The target is a DUF5615 domain-containing protein from Acidobacteriota. The site considered here is made mostly of loops and the helices beside them, and it mixes charged, polar and hydrophobic side chains.

Target sequence: MKIRFQADADLNQRIVRAVRRGQPAIDFQTADEAQIRTLNDPEVLATAAAEARIVVTHDRTTMPVHFATFIGRQNSPGVFVLSQFLPLKLATGELIMIWEASEAEEWTNILQFLPL

The binder is an antibody Fv, numbered sequentially along each chain rather than by an antibody scheme. Its residues are labelled heavy or light.

Starting design: VH: DVQLQESGPSLVKPSQTLSLTCSVTGDSIDEGAWSWIRKFPGNRLEYMGFVEDERFIFYNPSLKSRISITRDTSKNQYYLDLNSVTTEDTATYYCANEDFDYWGQGTLVTVSA VL: DIVLTQSPATLSVTPGNSVSLSCRASQSVGTLLHWYQQKSHESPRLLIKYATTLNSGIPSRFSGSGSGTDFTLSINSVETEDFGMYFCQQLGGNPPTFGGGTKLEIK

Modelled complex:
């Protein structure tokens, strides 16, 4: 199945807009659309898992720890971690390339730092 | 061709605010993240922070209570304010673009009584 | 903070010989590592971006390798213009950090 994305509250919103513009077929839900801005990491992971969405975040400090705990008890569609210092064009291109080149099932229970 | 140029005072007294301007030509600062970096005597470099827009800003935690980075897109300039400076803030200050392939020439700021 | 340890601190070389400079991170930074050259009274010059990608306008005698925690900058057939300081910078962790530098000098 095609990957569906969930933006974490800290994700640069320009990335979501650029991905949507570059490949309109990509389902990329914003933090506002999902009403997750007040949720903690475990709650964000659970919300995304319920909708079969890969979480995209800048959080490389706490999210990896919470993800490891989460997958010990239930499946996650995955997490992509983008450095907030990665240029917009590179971040956008990585997400589109992964969406085009892979299936959602390949990322189950995987936390992946981008770029690959 | 992109060019960045730092400007501001070269001498600041302790407890004052250090204020610098980066003027950018050949690119618009409306897009991308725009950075400040400083180099201390002894060749130690420190990343200070960036501004992309008012809702996507980063400050180095070591500076968080003292630093502000802002921009004026109509002038194509962005700014560094560092409050309550001490002699330990004596450094060469650089501005740089998102990709770090363009840097200003650097401006030495000395903090001295 | 992620600490970048550069070695050696000083490297003396005869022009025409090849050298390798080391940068080691205290935690994995993936491929998010840049290499810079800085000569006296100049701004840093980006040489290698993302561990292995040669920046535009940089001579092909420069190359980068590594990922995770261990990174190498190689200069094949060093030229007299290559002498100066070399820094690595990581962009994977928060905050970004720089190494202490390697001074490349004429033997």
């Amino acid at each position: 199945m095609k990957i569906r994305f969930q933006a974490d509250a800290d994700l640069n919103q320009r990335i979501v807009r650029a991905v949507r513009r570059g490949q309109p077929a990509i389902d990329f839900q914003t933090a506002d659309e999902a009403q997750i801005r007040t949720l903690n990491d475990p709650e964000v992971l659970a919300t995304a898992a319920a909708e079969a969405r890969i979480v995209v975040t800048h959080d490389r400090t706490t999210m990896p720890v919470h993800f490891a705990t989460f997958i010990g008890r239930q499946n996650s569609p995955g997490v992509f971690v983008l450095s907030q210092f990665l240029p917009l064009k590179l971040a956008t291109g990585e997400l589109i390339m992964i969406w085009e080149a892979s299936e959602a099932e390949e990322w189950t229970n995987i936390l992946q730092f981008l770029p690959l | 061709d992109v060019q960045l140029q730092e400007s501001g005072p070269s001498l600041v007294k302790p407890s004052q605010t250090l204020s610098l301007t980066c003027s950018v030509t050949g690119d618009s600062i409306d897009e991308g993240a725009w950075s400040w970096i400083r180099k201390f005597p002894g060749n130690r470099l420190e990343y200070m922070g960036f501004v992309e827009d008012e809702r996507f800003i980063f400050y180095n935690p070591s500076l968080k209570s003292r630093i502000s980075i802002t921009r004026d897109t109509s002038k194509n300039q962005y700014y560094l304010d560092l409050n309550s400076v001490t002699t330990e803030d004596t450094a060469t200050y650089y501005c740089a673009n998102e990709d770090f392939d363009y840097w200003g020439q650097g401006t030495l700021v000395t903090v001295s009584a | 903070d992620i600490v970048l340890t550069q070695s050696p601190a000083t490297l003396s070389v005869t022009p025409g010989n090849s050298v390798s400079l080391s940068c080691r991170a205290s935690q994995s930074v993936g491929t998010l590592l840049h290499w810079y050259q800085q000569k006296s009274h100049e701004s840093p010059r980006l040489l290698i971006k993302y561990a292995t990608t040669l920046n535009s306008g940089i001579p092909s005698r420069f190359s980068g390798s590594g990922s995770g925690t261990d990174f190498t900058l190689s200069i094949n057939s060093v030229e007299t213009e290559d002498f100066g300081m070399y820094f690595c910078q990581q962009l994977g962790g928060n905050p970004p950090t720089f190494g202490g530098g390697t001074k490349l000098e004429i033997k």

Every structure here is computed, so each effect on binding is a prediction and not a measurement. Each variant is made from the running best, which is initially the starting design.

Light Asn94, in CDR-L3, only grazes target Gln84 and Phe85. Does binding go up, go down or stay flat after light N94D?

Prediction: Up, and the mutation is kept. The aspartate hydrogen-bonds to target Gln84 and rests against Phe85. A carboxylate probably accepts a hydrogen bond from the glutamine more readily than the old amide does.

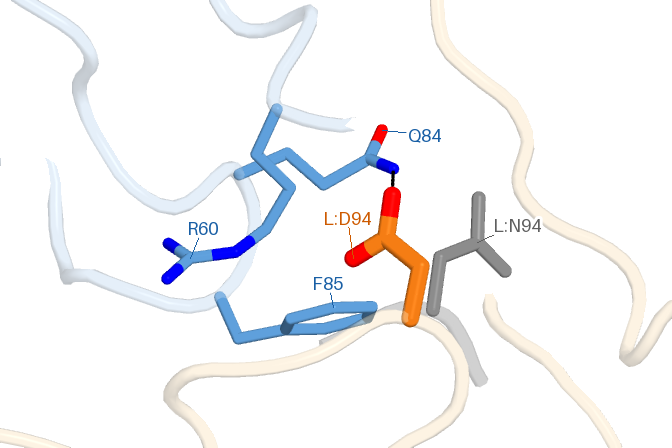
Light N94D is shown with the old side chain in gray, the new one in orange, and target Arg60, Gln84 and Phe85 in blue. The close-ups each come from a single predicted structure, whose polar contacts are dashed; a bond that most other predictions lack is treated as absent in the text.

Heavy Asp99, in CDR-H3, makes faint contact with target Pro87. Which binds more strongly, heavy D99W or the running best?

Prediction: The variant appears stronger and becomes the running best. The tryptophan lies against target Pro87 and Leu90, a nonpolar patch that likely suits a broad ring better than a small charged group.

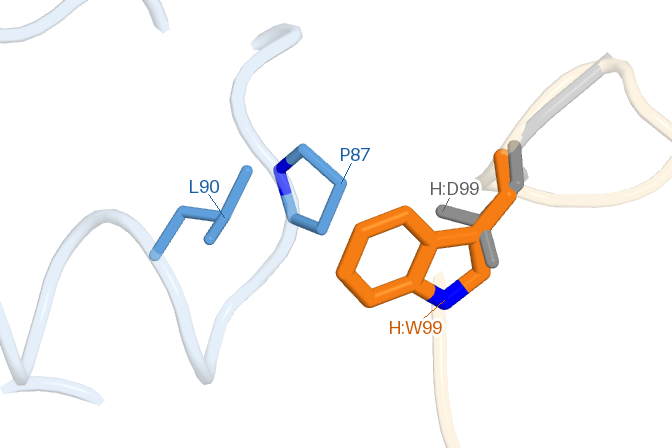
Heavy D99W is shown with target Pro87 and Leu90.

Light Leu32, in CDR-L1, sits against target Pro115. What consequence does light L32N have for binding?

Prediction: Binding becomes weaker, so leucine stays. The asparagine merely brushes target Ser83, Leu114 and Pro115, apparently giving up a hydrophobic contact without gaining a hydrogen bond.

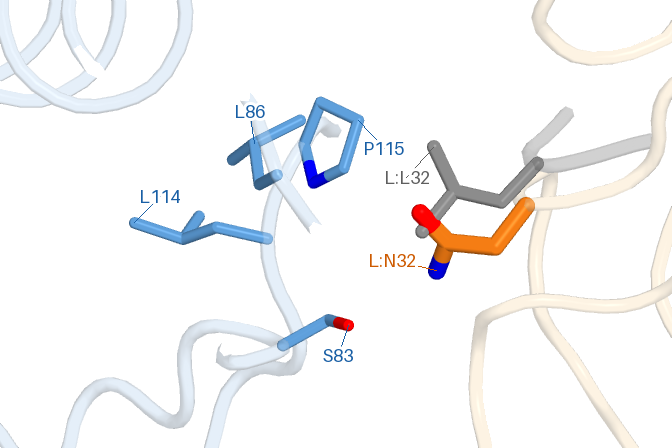
Light L32N is shown with target Ser83, Leu86, Leu114 and Pro115.

Heavy Arg55, in CDR-H2, lies near another positive charge, target Arg37. Is binding up, down or flat after heavy R55Y?

Prediction: Down, and arginine remains. The tyrosine finds no lasting contact with the target. Removing a repulsion might be expected to help, so the contacts do not explain this result.

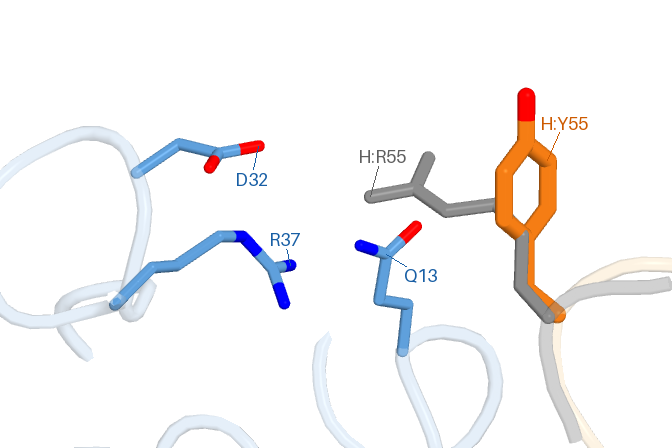
Heavy R55Y is shown with target Gln13, Asp32 and Arg37.

Heavy Phe50, in CDR-H2, presses against target Gln84 and Phe85. How does heavy F50N rank against the running best?

Prediction: The running best binds far more strongly. The variant cannot be placed reliably on the target. A small amide probably leaves a gap in the nonpolar cluster around target Phe85.

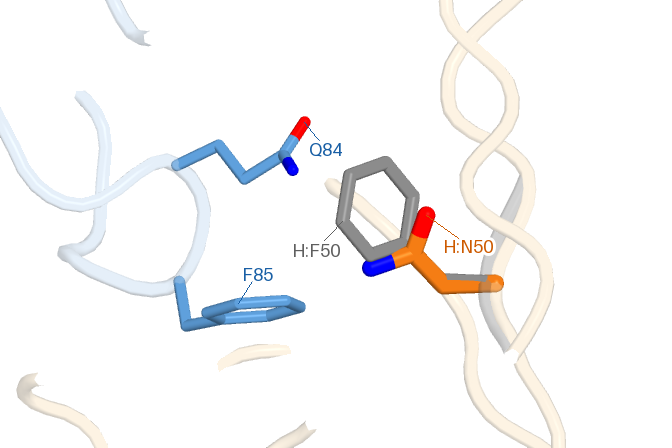
Heavy F50N is laid onto the earlier design's pose, beside target Gln84 and Phe85.

Heavy Glu98, in CDR-H3, contacts target Pro87 and hydrogen-bonds to the backbone of Leu88. What does heavy E98Y do to binding?

Prediction: Binding becomes much weaker, and glutamate stays. No trustworthy pose emerges. The bulky tyrosine presumably cannot reproduce the carboxylate's bond to that stretch of backbone.

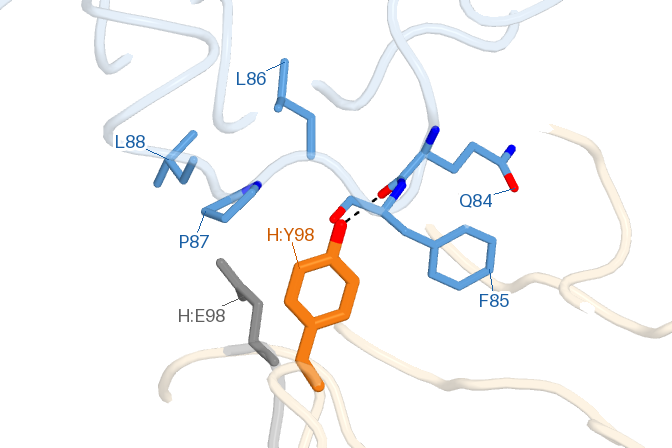
Heavy E98Y is shown with target residues Gln84 through Leu88.

Light Gly93, in CDR-L3, just reaches target Arg60 and Phe85. Up, down or flat: where does light G93L take binding?

Prediction: Far down, and the mutation is dropped. The variant's placement is uncertain, leaving no new contacts to interpret. The loop may need glycine's small size or its backbone freedom.

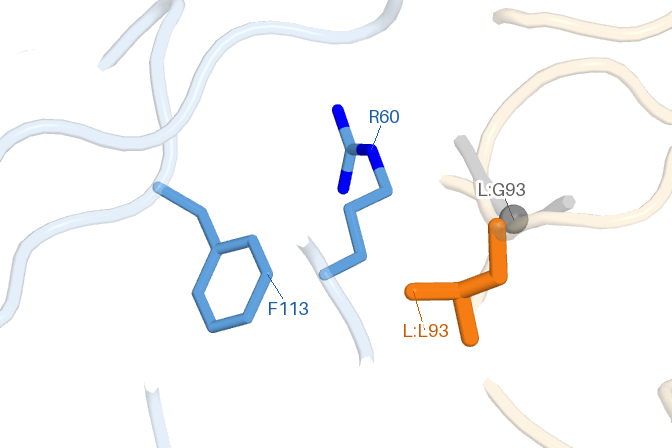
Light G93L is shown with target Arg60 and Phe113.

Heavy Glu52, in CDR-H2, hydrogen-bonds to target Asn12 and lies along Arg14, forming a salt bridge with it. Between heavy E52Q and the running best, which binds more strongly?

Prediction: The variant appears stronger and is carried forward. Glutamine loses the salt bridge but keeps the hydrogen bond and the packing, while heavy Asp30 gains a salt bridge to target Arg14. With heavy Asp53 also nearby, removing one charge may ease crowding among the acids around that arginine.

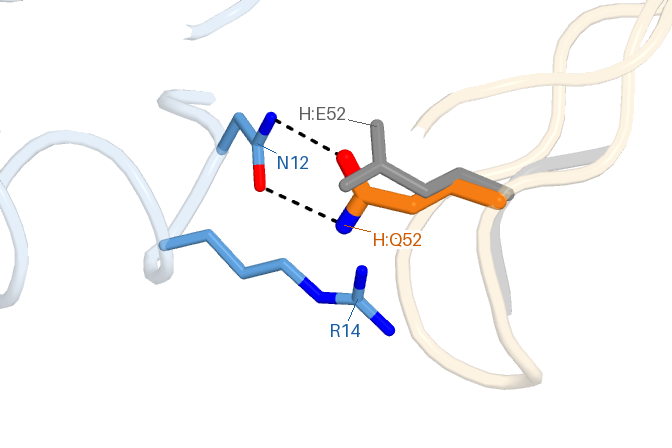
Heavy E52Q is shown with target Asn12 and Arg14.

Heavy Phe56, in CDR-H2, nestles against target Asn12, His58 and Gln84. How does heavy F56G affect binding?

Prediction: Binding becomes much weaker, so phenylalanine stays. The variant has no dependable pose. Glycine removes the whole side chain, which probably costs the packing and may loosen the loop.

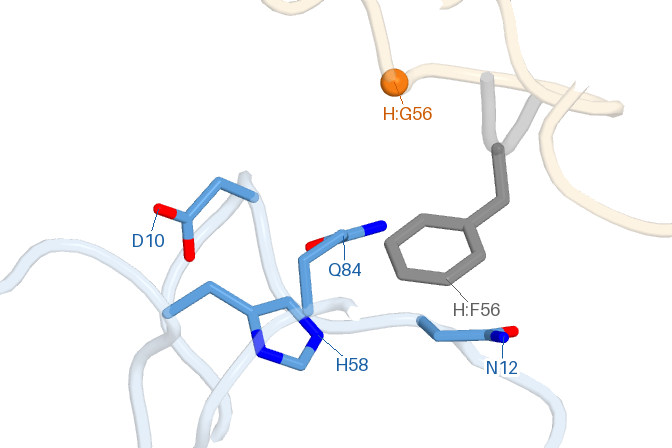
Heavy F56G is shown with target Asp10, Asn12, His58 and Gln84.

Heavy Phe58, in CDR-H2, leans on target Phe85. Does binding rise, fall or stay flat with heavy F58Y?

Prediction: Flat, and the running best stands. The tyrosine contacts target Gln84 as well as Phe85, but light Asp94 loses its hold on both. The gain and the loss may cancel.

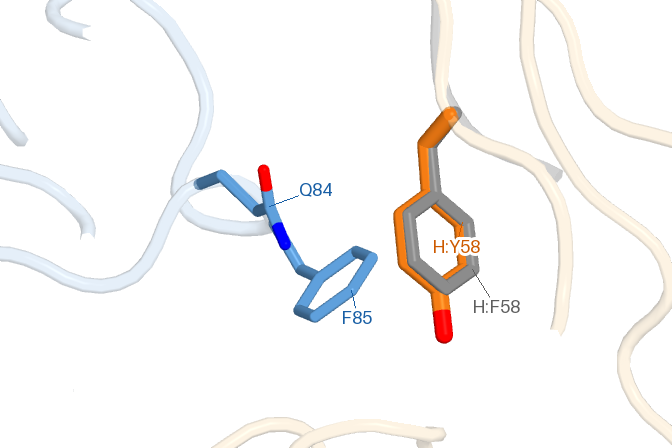
Heavy F58Y is shown with target Gln84 and Phe85.

Light Tyr50, in CDR-L2, rests on target Leu86 and Leu90. Which is the stronger binder, light Y50R or the running best?

Prediction: Neither; they look equivalent, and tyrosine stays. The arginine still meets target Leu90, perhaps because its hydrocarbon stem can stand in for part of the ring.

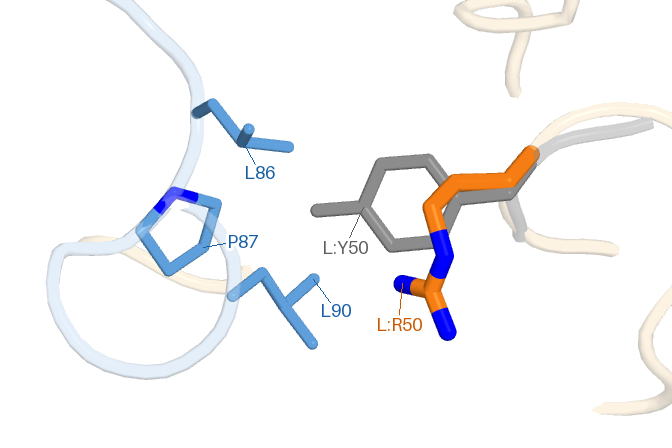
Light Y50R is shown with target Leu86, Pro87 and Leu90.

The ring of heavy Phe56 lies against target Asn12, His58 and Gln84. What consequence does heavy F56M have?

Prediction: Binding becomes much weaker, and the variant is set aside. Its position on the target is unresolved. Methionine is hydrophobic but flexible, which suggests that the flat, rigid shape of the ring matters here.

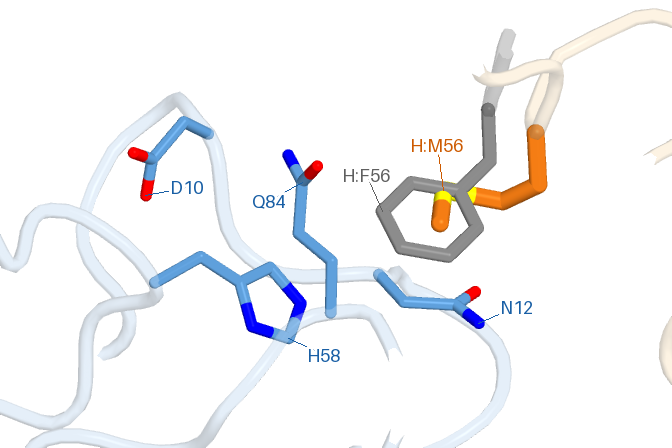
Heavy F56M is shown with target Asp10, Asn12, His58 and Gln84.

Light Leu91, in CDR-L3, contacts target Phe85 and makes a backbone hydrogen bond to Ser83. Is binding up, down or flat after light L91G?

Prediction: Sharply down, so leucine remains. No reliable complex is obtained. Glycine could in principle keep the backbone bond, so lost packing or a floppier loop is the likelier cause.

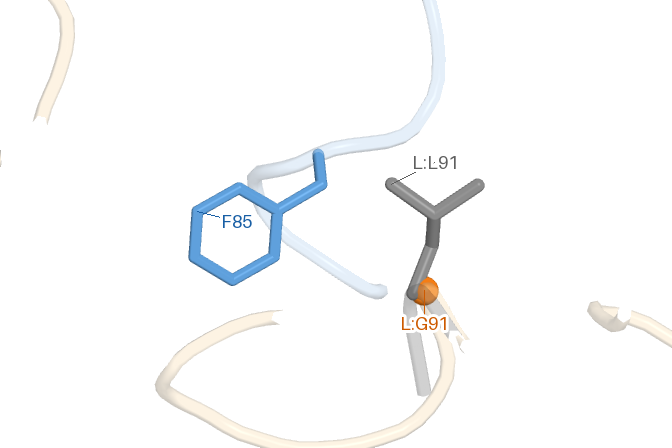
Light L91G is laid onto the earlier design's pose, beside target Phe85.

Light Tyr50 contacts the target's Leu86 and Leu90. Where does light Y50H rank relative to the running best?

Prediction: They look about equal, and the mutation is not adopted. The histidine only skims both leucines, while heavy Arg55 gains a salt bridge to target Asp32. Either that bridge compensates or the tyrosine's packing contributes little.

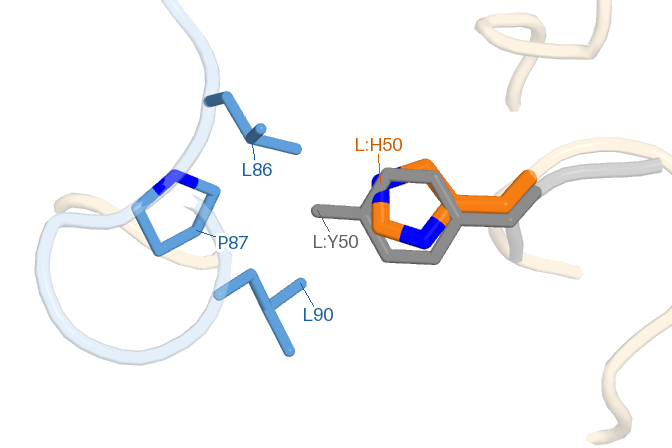
Light Y50H is shown with target Leu86, Pro87 and Leu90.

With heavy Gln52 now in place, heavy Glu98 still contacts target Pro87 and bonds to the Leu88 backbone. What does heavy E98Y do in this background?

Prediction: Binding again becomes much weaker, and glutamate stays. The tyrosine instead bonds to the backbone of target Gln84 and meets Phe85. Heavy Glu31 gains a backbone hydrogen bond to target Arg14, and heavy Arg55 engages target Asp32 and Arg37. However, heavy Asp30 and Asp53 lose their salt bridges to target Arg14, and heavy Trp99 leaves target Leu90. The new contacts seem a poor exchange for the old ones.

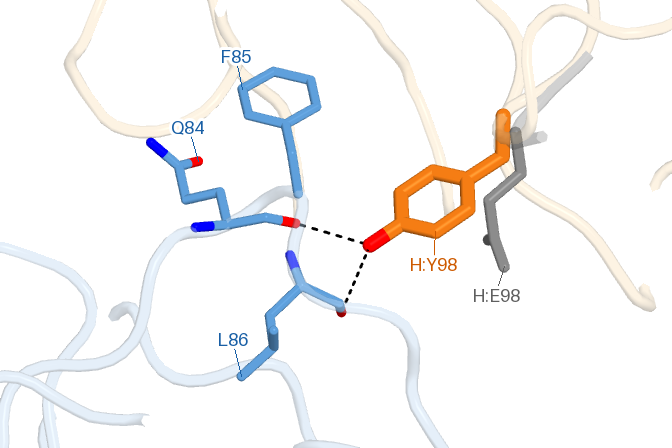
Heavy E98Y is shown with target Gln84, Phe85 and Leu86, with the old binder laid onto the new pose.

Heavy Phe56 has polar neighbors in target Asn12, His58 and Gln84. Does heavy F56N send binding up or down, or leave it flat?

Prediction: Far down, and phenylalanine is retained. The pose shifts, and the asparagine scarcely reaches target Asp10 and Leu11. Some packing appears elsewhere, but heavy Asp30 and Gln52 lose their contacts with target Arg14. Taken with the glycine and methionine results, this suggests that the ring helps seat the whole binder.

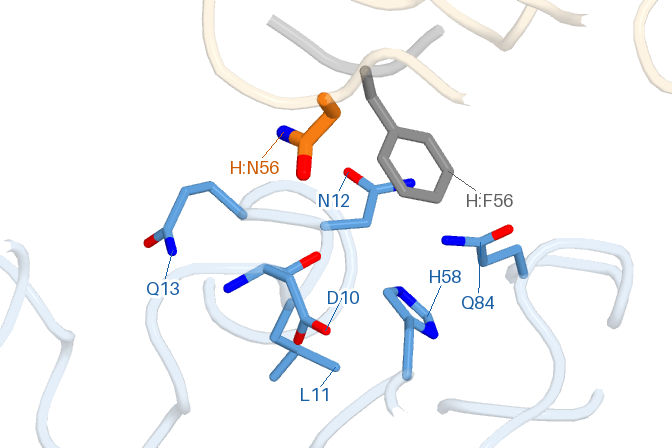
Heavy F56N is shown with target Asp10, Leu11, Asn12, Gln13, His58 and Gln84.

Light Gly93 has only glancing contact with target Arg60 and Phe85. Which binds more strongly, light G93N or the running best?

Prediction: The running best does, so glycine stays. The asparagine lies against target Arg60 and hydrogen-bonds to it, so the contacts alone do not explain the loss. As with leucine, though less severely, a side chain here may strain the loop.

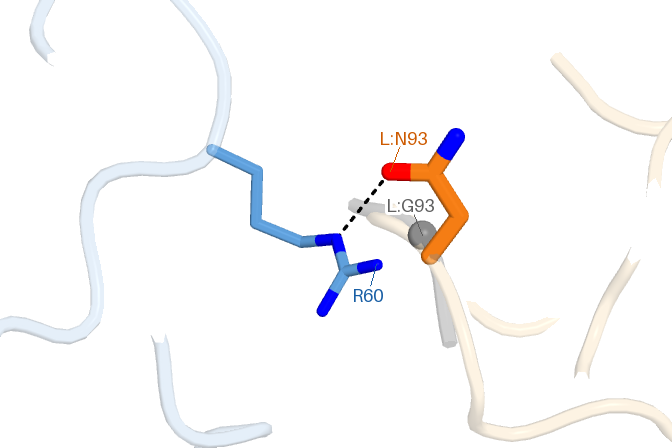
Light G93N is shown with target Arg60.

The best design overall is light N94D + heavy D99W + heavy E52Q. It is predicted to bind far better than the starting design, and its interface is modeled with confidence.

Final design: VH: DVQLQESGPSLVKPSQTLSLTCSVTGDSIDEGAWSWIRKFPGNRLEYMGFVQDERFIFYNPSLKSRISITRDTSKNQYYLDLNSVTTEDTATYYCANEWFDYWGQGTLVTVSA VL: DIVLTQSPATLSVTPGNSVSLSCRASQSVGTLLHWYQQKSHESPRLLIKYATTLNSGIPSRFSGSGSGTDFTLSINSVETEDFGMYFCQQLGGDPPTFGGGTKLEIK

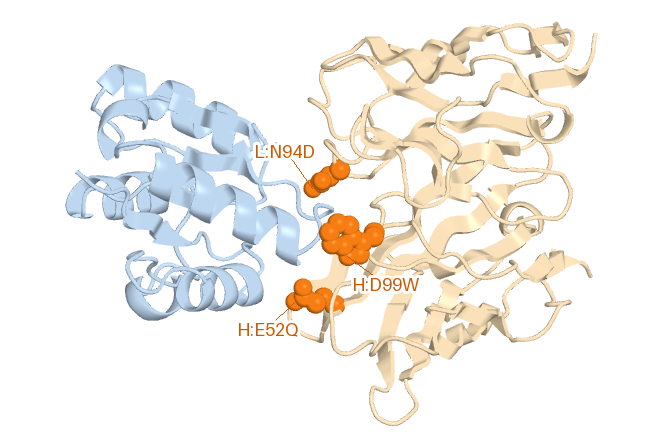
The final complex is shown with the target in pale blue, the binder in pale orange, and the side chains that differ from the start as orange spheres.

What, then, does this target want from a binder? The predictions favor a nonpolar enclosure for target Phe85, built from heavy Phe50 and light Leu91 along with heavy Tyr47, heavy Phe58 and light Pro96. They also favor a ring at heavy 56, a large aromatic at heavy 99 against target Pro87, Lys89 and Leu90, and leucine at light 32 against target Pro115.

Among polar contacts, they favor glutamate at heavy 98 for the target's Leu88 backbone and aspartate at light 94 for target Gln84. Around target Arg14, the preferred arrangement has neutral glutamine at heavy 52 beside the acids at heavy 30 and 53. Light 50 tolerates arginine or histidine, and heavy 58 tolerates tyrosine.

The predictions argue against small or polar replacements at heavy 50, heavy 56, light 32 and light 91, against even methionine at heavy 56, and against tyrosine at heavy 55 or 98. At light 93 they favor keeping glycine, even over a side chain that adds a hydrogen bond.